Designing a minibinder for lactoylglutathione lyase

The target is lactoylglutathione lyase: MKLGYTIVYVADVAASLDFFERAFGLKQRFLHESGGYGELETGATALAFAQHDVARSNLGCDYVAAGASASPLGMEIGLVTPDVSAAFEHAVKAGAEGLAPPVIKPWGQTVAYVRCPDGTLVELCTALD

The starting binder is: NDLEEARRLARGEPELELEMIDFLRRARWRRREAAASGGSSEARRRAERAIRRGARRMRRYLEEYRRIRASGSGEEAEERIRRLRESQ

This is the structural model for those sequences.
């Protein structure tokens, strides 16, 4: 078995792809002509987005949308960057909510958390160096 | 070694054990990333050096945490712990 993709169900796939590029520098890999599904260029496992109508049609039942929940859903996307303070600032300027500003962990990594406009919870961290 | 000492210092204190879990999972990611990036001996050595540096910082943090707790509890000790975390 392989982890092929992680899909966040969102109201506007193109807007989510655009936000992730502006905030985190993750390039769009693919956006279907319908606009219902798109992927970021994240290597072997795609980080992807599907429009609610597409997701509901395929799943066959309802779900709690990340963008409609009062709190972030209990999952996160971890992004590694050499400059967490810059990434946090870019994300907030791009429209994210700064949930936890950058702090240095006891072992030396800087870590921060934002909630994206589409509801996605993102952790920003430096690599151990 | 520093990692073994850090594990010992964290043992028995739930908050510190959670911090050790957090550090260890990030160290595991660092090793996987080094292997995925071609897996060269140099890349693996860089990852191990980074992990050793993190373990040393973690050990020093845990030693100070234990020292603060041994000297007292309550609001004053909590403020000292907060300052310790901010000074990293």

Every structure and binding effect described here is computed, and none is measured.

Is it beneficial, detrimental or neutral to give the binder leucine in place of Phe23, methionine in place of Arg57 and tyrosine in place of Met58?

Prediction: Highly detrimental. All three original residues pack against the target's Trp107, and Phe23 also meets its Leu128. The new design has no reliable placement on the target, so we cannot say which change is responsible. The starting binder remains the current lead.

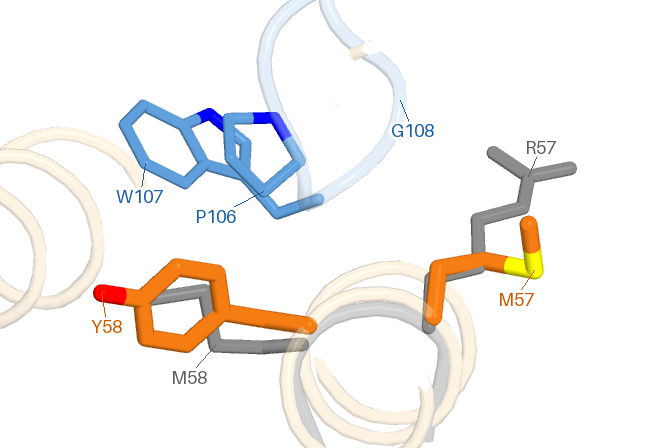
Methionine for Arg57 and tyrosine for Met58, overlaid on the earlier pose near target Pro106, Trp107 and Gly108, with old side chains gray, new ones orange and target residues blue. The close-ups each come from a single predicted structure, whose polar contacts are dashed; the text follows the consensus of the predictions, so the two can differ.

How does predicted affinity respond to phenylalanine in place of Met58?

Prediction: It rises. Methionine, in the binder's third helix, rests on target Trp107, while phenylalanine covers both Trp107 and Pro106. A flat aromatic ring probably suits the neighboring rings of this target loop. This design becomes the current lead.

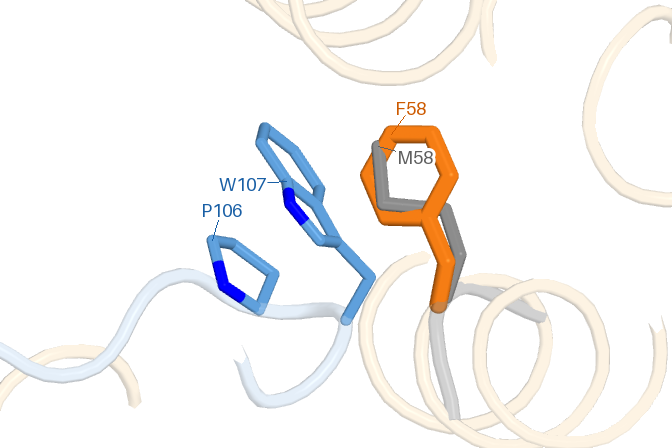
Phenylalanine for Met58, beside target Pro106 and Trp107.

If I introduce tyrosine in place of Glu19, tyrosine in place of Arg30 and leucine in place of Gln88, does modelled binding go down?

Prediction: Yes, it drops. Tyr19 packs on target Pro106 and Trp107, which glutamate only grazes. Tyr30 keeps arginine's packing and backbone hydrogen bond with target Leu128 and adds Ala127, while Leu88, like glutamine, lies against target Ile104 and Pro106. The binder's Arg57 loses touch with target Gly108, but the contacts do not clearly explain the drop.

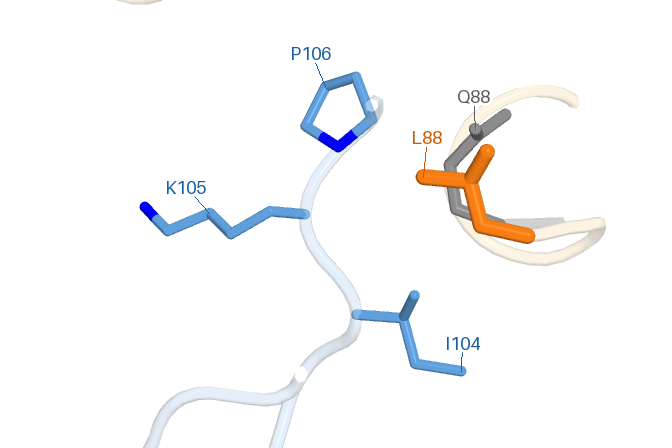
Leucine for Gln88, near target Ile104, Lys105 and Pro106.

Which direction does predicted binding move with serine in place of Arg25, histidine in place of Arg53 and tyrosine in place of Arg57?

Prediction: Steeply downward. In the lead, Arg25 forms a salt bridge with target Glu123, Arg53 brushes Asp129, and Arg57 lies along Trp107 and Gly108. Without these arginines, the binder's position is uncertain. Losing positive charge near acidic target residues could matter, as could losing the packing.

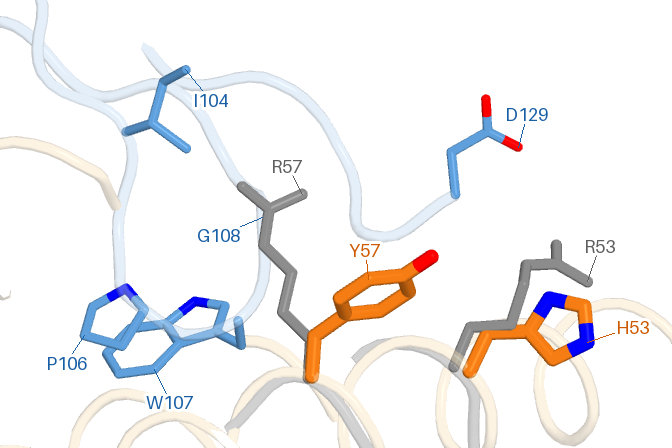
Tyrosine for Arg57 and histidine for Arg53, overlaid on the earlier pose near target Pro106, Trp107, Gly108 and Asp129.

What do glutamate in place of Phe23, threonine in place of Arg57 and leucine in place of Tyr61 do to the computed strength of the complex?

Prediction: They weaken it greatly. The original side chains cover the target's Pro106, Trp107, Gly108 and Leu128, and no dependable pose emerges without them. Putting a charge where a nonpolar ring sat is a plausible cost, although the other changes also remove surface for packing.

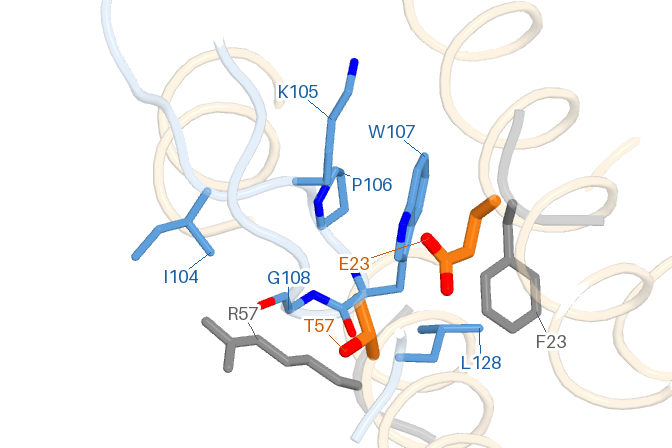
Threonine for Arg57 and glutamate for Phe23, overlaid on the earlier pose near target Pro106, Trp107, Gly108 and Leu128.

Which label fits serine in place of Arg26: beneficial, detrimental or neutral?

Prediction: Neutral. Arginine, in the binder's second helix, packs on target Trp107 and Gln109 and pairs with Glu123. Serine instead hydrogen bonds to Gln109 and touches Leu128. The binder's Glu19 settles against target Trp107 and its Trp29 against Ala127, while its Asp22 loses a salt bridge to target Lys105. Gains and losses appear to cancel, and the lead keeps arginine.

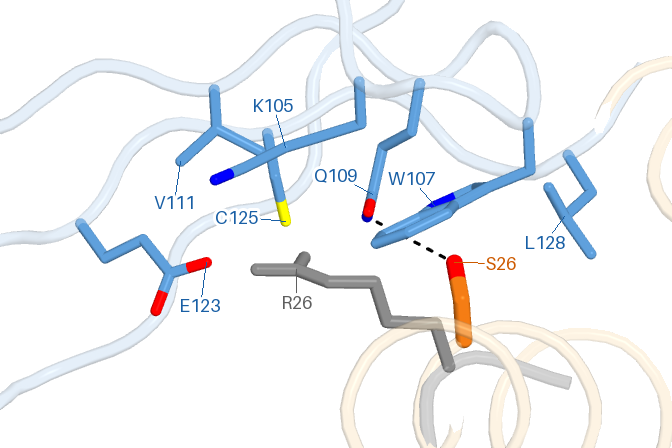
Serine for Arg26, among target Trp107, Gln109, Glu123 and Leu128.

What happens to predicted affinity with isoleucine in place of Glu19, tryptophan in place of Ala50 and histidine in place of Arg57?

Prediction: It falls sharply. Glu19 contributes little contact in the lead, but Ala50 fits against target Leu128 and Asp129, and Arg57 against Trp107 and Gly108. The new design finds no convincing fit. Tryptophan may crowd the space alanine occupies, though this is also another design lacking Arg57.

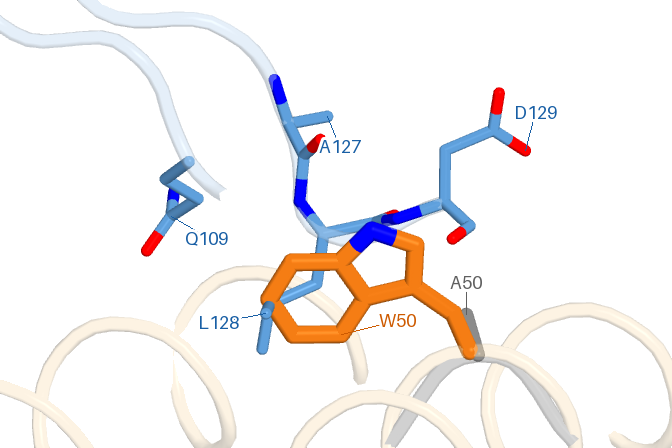
Tryptophan for Ala50, overlaid on the earlier pose near target Ala127, Leu128 and Asp129.

If I put alanine in place of Gly54, does modelled binding go down?

Prediction: No, it holds steady. Glycine hardly reaches target Trp107 and Leu128, whereas alanine's methyl group packs on Leu128. The binder's Arg26 gains a hydrogen bond to target Gln109, but its Phe23 loses contact with Leu128. One contact seems to replace another, and the lead is unchanged.

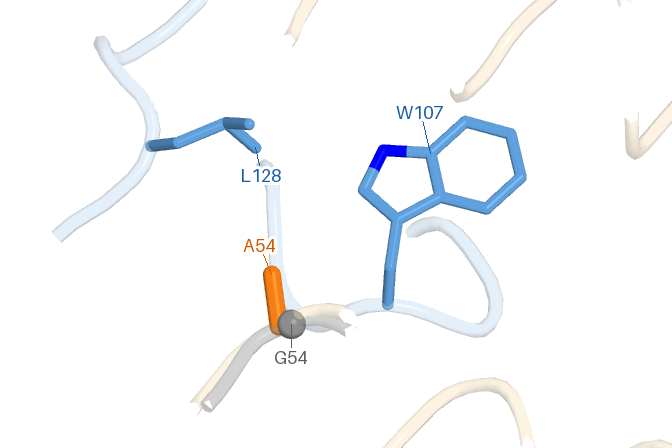
Alanine for Gly54, near target Trp107 and Leu128.

Which way does predicted binding move with aspartate in place of Glu19, tyrosine in place of Arg53 and leucine in place of Tyr61?

Prediction: Far downward. No trustworthy pose remains. Glu19 and Arg53 only skim the target in the lead, while Tyr61 packs on target Pro106. That makes the lost ring a reasonable suspect, without ruling out the other changes.

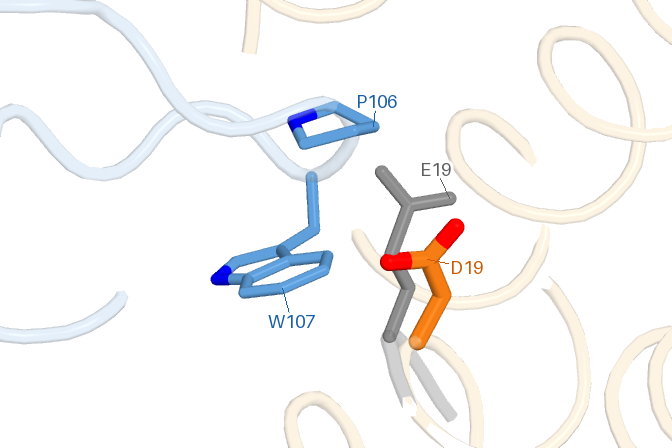
Aspartate for Glu19, overlaid on the earlier pose near target Pro106 and Trp107.

What does histidine in place of Phe23 do to the computed strength of the complex?

Prediction: It weakens it severely. Phenylalanine packs on target Trp107 and Leu128, and this change alone leaves the binder without a clear placement. Histidine is aromatic too, but smaller and more polar. Together with the designs carrying leucine or glutamate here, this suggests a need for a large, nonpolar ring.

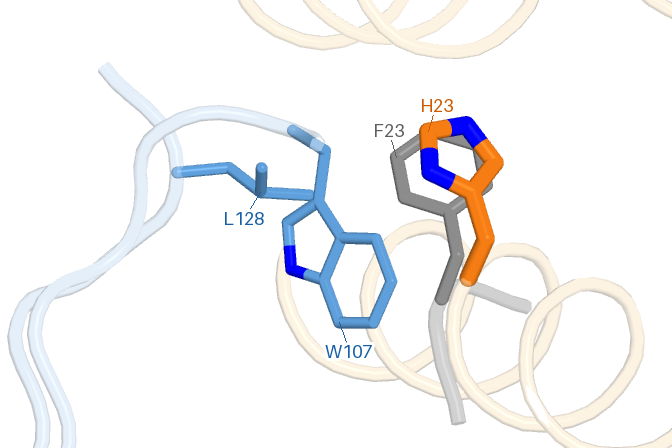
Histidine for Phe23, overlaid on the earlier pose near target Trp107 and Leu128.

Are valine in place of Ala27, alanine in place of Gly54 and tyrosine in place of Arg85 together beneficial, detrimental or neutral?

Prediction: Beneficial. Arg85, in the fourth helix, scarcely reaches target Ile104, whereas tyrosine hydrogen bonds to Lys105 and packs on Pro106. Ala54 meets target Leu128 as the binder's Ala50 loses it, and Val27, like alanine before it, only brushes that residue. The binder's Glu19 gains a salt bridge to target Lys105, and its Arg26 a hydrogen bond to Gln109. Tyr85 is an appealing explanation, but it is never tested alone. All three changes enter the current lead.

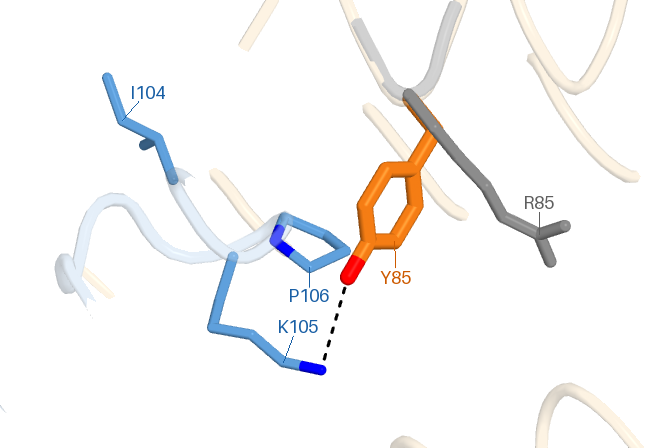
Tyrosine for Arg85, beside target Ile104, Lys105 and Pro106.

How does predicted affinity change with leucine in place of Glu19?

Prediction: It stays about level. Glutamate's salt bridge to target Lys105 gives way to leucine's packing on Pro106 and Trp107. Charge pairing and nonpolar contact seem to be worth about the same here, and the lead keeps glutamate.

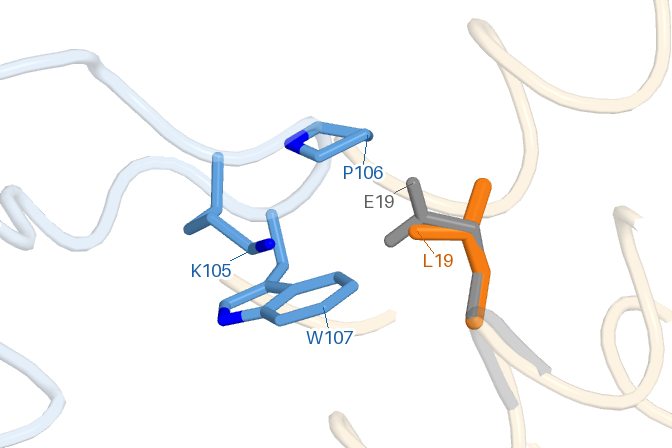
Leucine for Glu19, near target Lys105, Pro106 and Trp107.

If I introduce lysine in place of Asp22, isoleucine in place of Ala50 and lysine in place of Arg57, does modelled binding go down?

Prediction: Yes, a long way. Lys22 still packs on target Trp107, but sets a positive charge beside target Lys105, where aspartate forms a salt bridge. Ile50 touches target Leu128 as well as Asp129, and Lys57 keeps Trp107 but misses Gly108. The binder's Arg26 also stops packing on Trp107, and its Arg30 on Leu128. Repulsion and lost packing may both contribute.

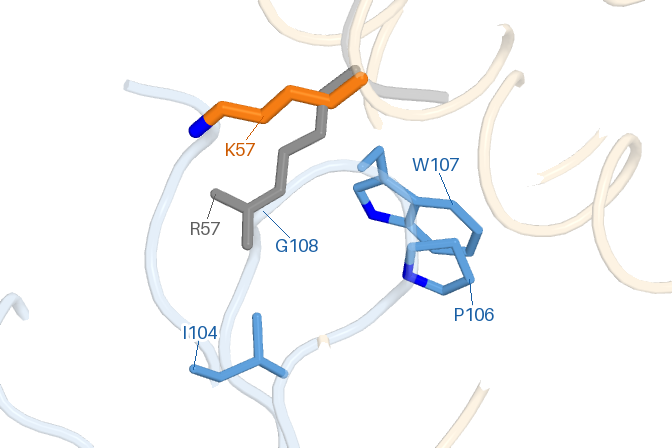
Lysine for Arg57, near target Pro106, Trp107 and Gly108.

Which direction does predicted binding take with lysine in place of Arg25, threonine in place of Arg53 and valine in place of Tyr61?

Prediction: Downward. Lys25 only just reaches target Glu123, so arginine's salt bridge is gone despite the matching charge. Thr53 loses the faint contact with target Asp129, while Val61 still meets Pro106. The binder's Glu19 gains packing on Pro106, but its Tyr85 loses the hydrogen bond to target Lys105. The missing polar links offer a plausible explanation.

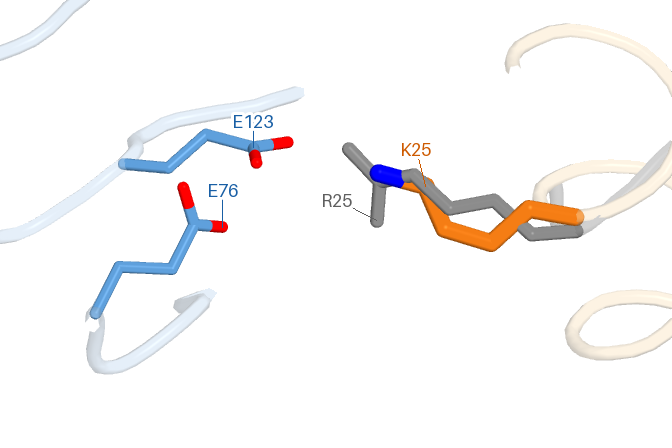
Lysine for Arg25, near target Glu76 and Glu123.

What does aspartate in place of Arg57 do to the computed strength of the complex?

Prediction: It weakens it greatly. Aspartate still touches target Trp107 but no longer Gly108. Every design replacing Arg57 fares far worse, including the one with lysine, though only this one isolates the position. Arginine's length and flat, positively charged tip may both matter against this loop.

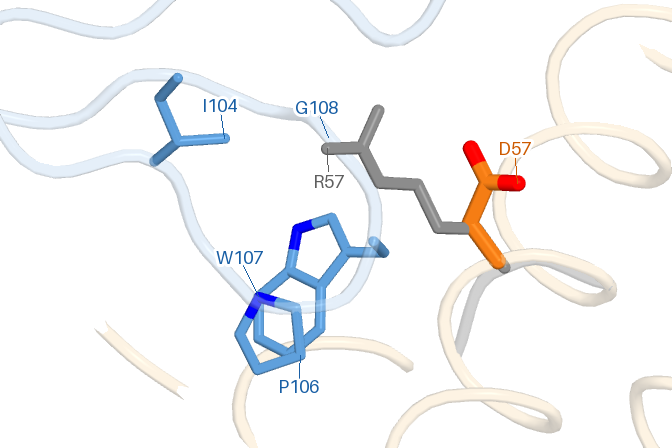
Aspartate for Arg57, near target Pro106, Trp107 and Gly108.

Would you call lysine in place of Arg53 beneficial, detrimental or neutral?

Prediction: Neutral. Both side chains are long and positive, and both make only glancing contact with target Asp129. There is probably little to gain or lose in this swap, and the lead keeps arginine.

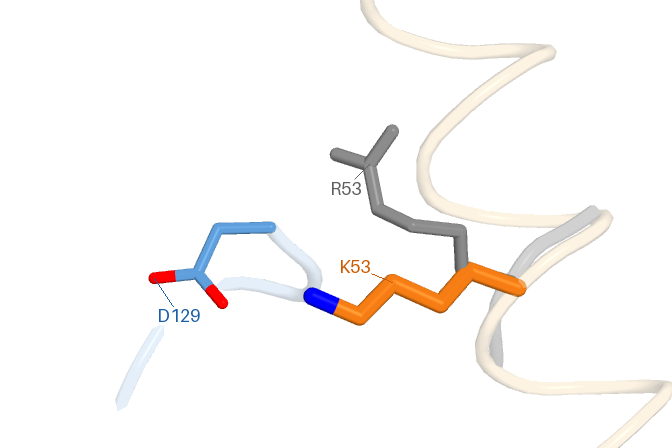
Lysine for Arg53, near target Asp129.

What becomes of predicted affinity with leucine in place of Glu19, serine in place of Arg26 and leucine in place of Arg30?

Prediction: It rises. Leu19 trades the salt bridge with target Lys105 for packing on Trp107. Ser26 gives up arginine's contacts with target Glu123 and Trp107, keeps a hydrogen bond to Gln109 and touches Leu128. Leu30 retains packing on Leu128 without the backbone hydrogen bond. The binder's Val27 now packs there too, while its Asp22 loses the bridge to Lys105. A more nonpolar surround may suit Leu128. Leu19 and Ser26 are each neutral alone in earlier designs, but we cannot separate Leu30 from the effect of the combination. This design becomes the current lead.

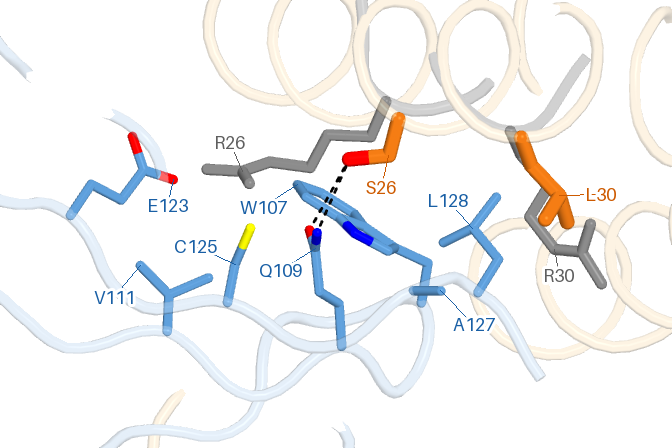
Serine for Arg26 and leucine for Arg30, among target Trp107, Gln109, Glu123 and Leu128.

That last design is the best overall, predicted to bind far better than the start and with a confidently modelled interface. It carries Leu19, Ser26, Val27, Leu30, Ala54, Phe58 and Tyr85 as its changes.

Its sequence is: NDLEEARRLARGEPELELLMIDFLRSVRWLRREAAASGGSSEARRRAERAIRRAARRFRRYLEEYRRIRASGSGEEAEERIRRLYESQ

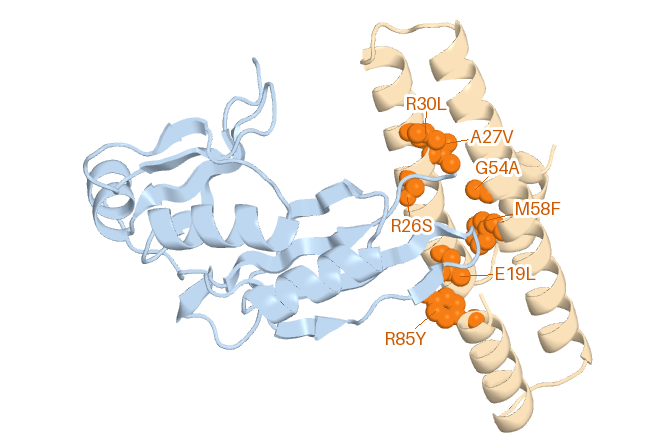
The whole final complex, with the target pale blue, the binder pale orange and side chains that differ from the start as orange spheres.

So what does this target want from a binder? The predictions favor close cover of its Pro106, Trp107 and Gly108 loop, with phenylalanine at binder positions 23 and 58 and arginine at 57. These have the most direct support, from single changes. Tyrosines at binder positions 61 and 85 add rings against Pro106, although their evidence comes from combinations. Around target Leu128, the favored design uses nonpolar Val27, Leu30 and Ala54, along with a small Ser26 that hydrogen bonds to target Gln109. The binder's Arg25 holds the salt bridge to target Glu123, and its Trp29 covers target Val80 and Ala127. There is more freedom at binder position 19, which takes glutamate or leucine, and at 53, which takes arginine or lysine.

The predictions argue against a polar side chain at binder position 23 and against replacing Arg57. More tentatively, they discourage a positive charge at 22, bulk at 50, and giving up Arg25 or Tyr61. Added contacts alone do not guarantee better predicted binding, and neither does keeping a side chain's charge.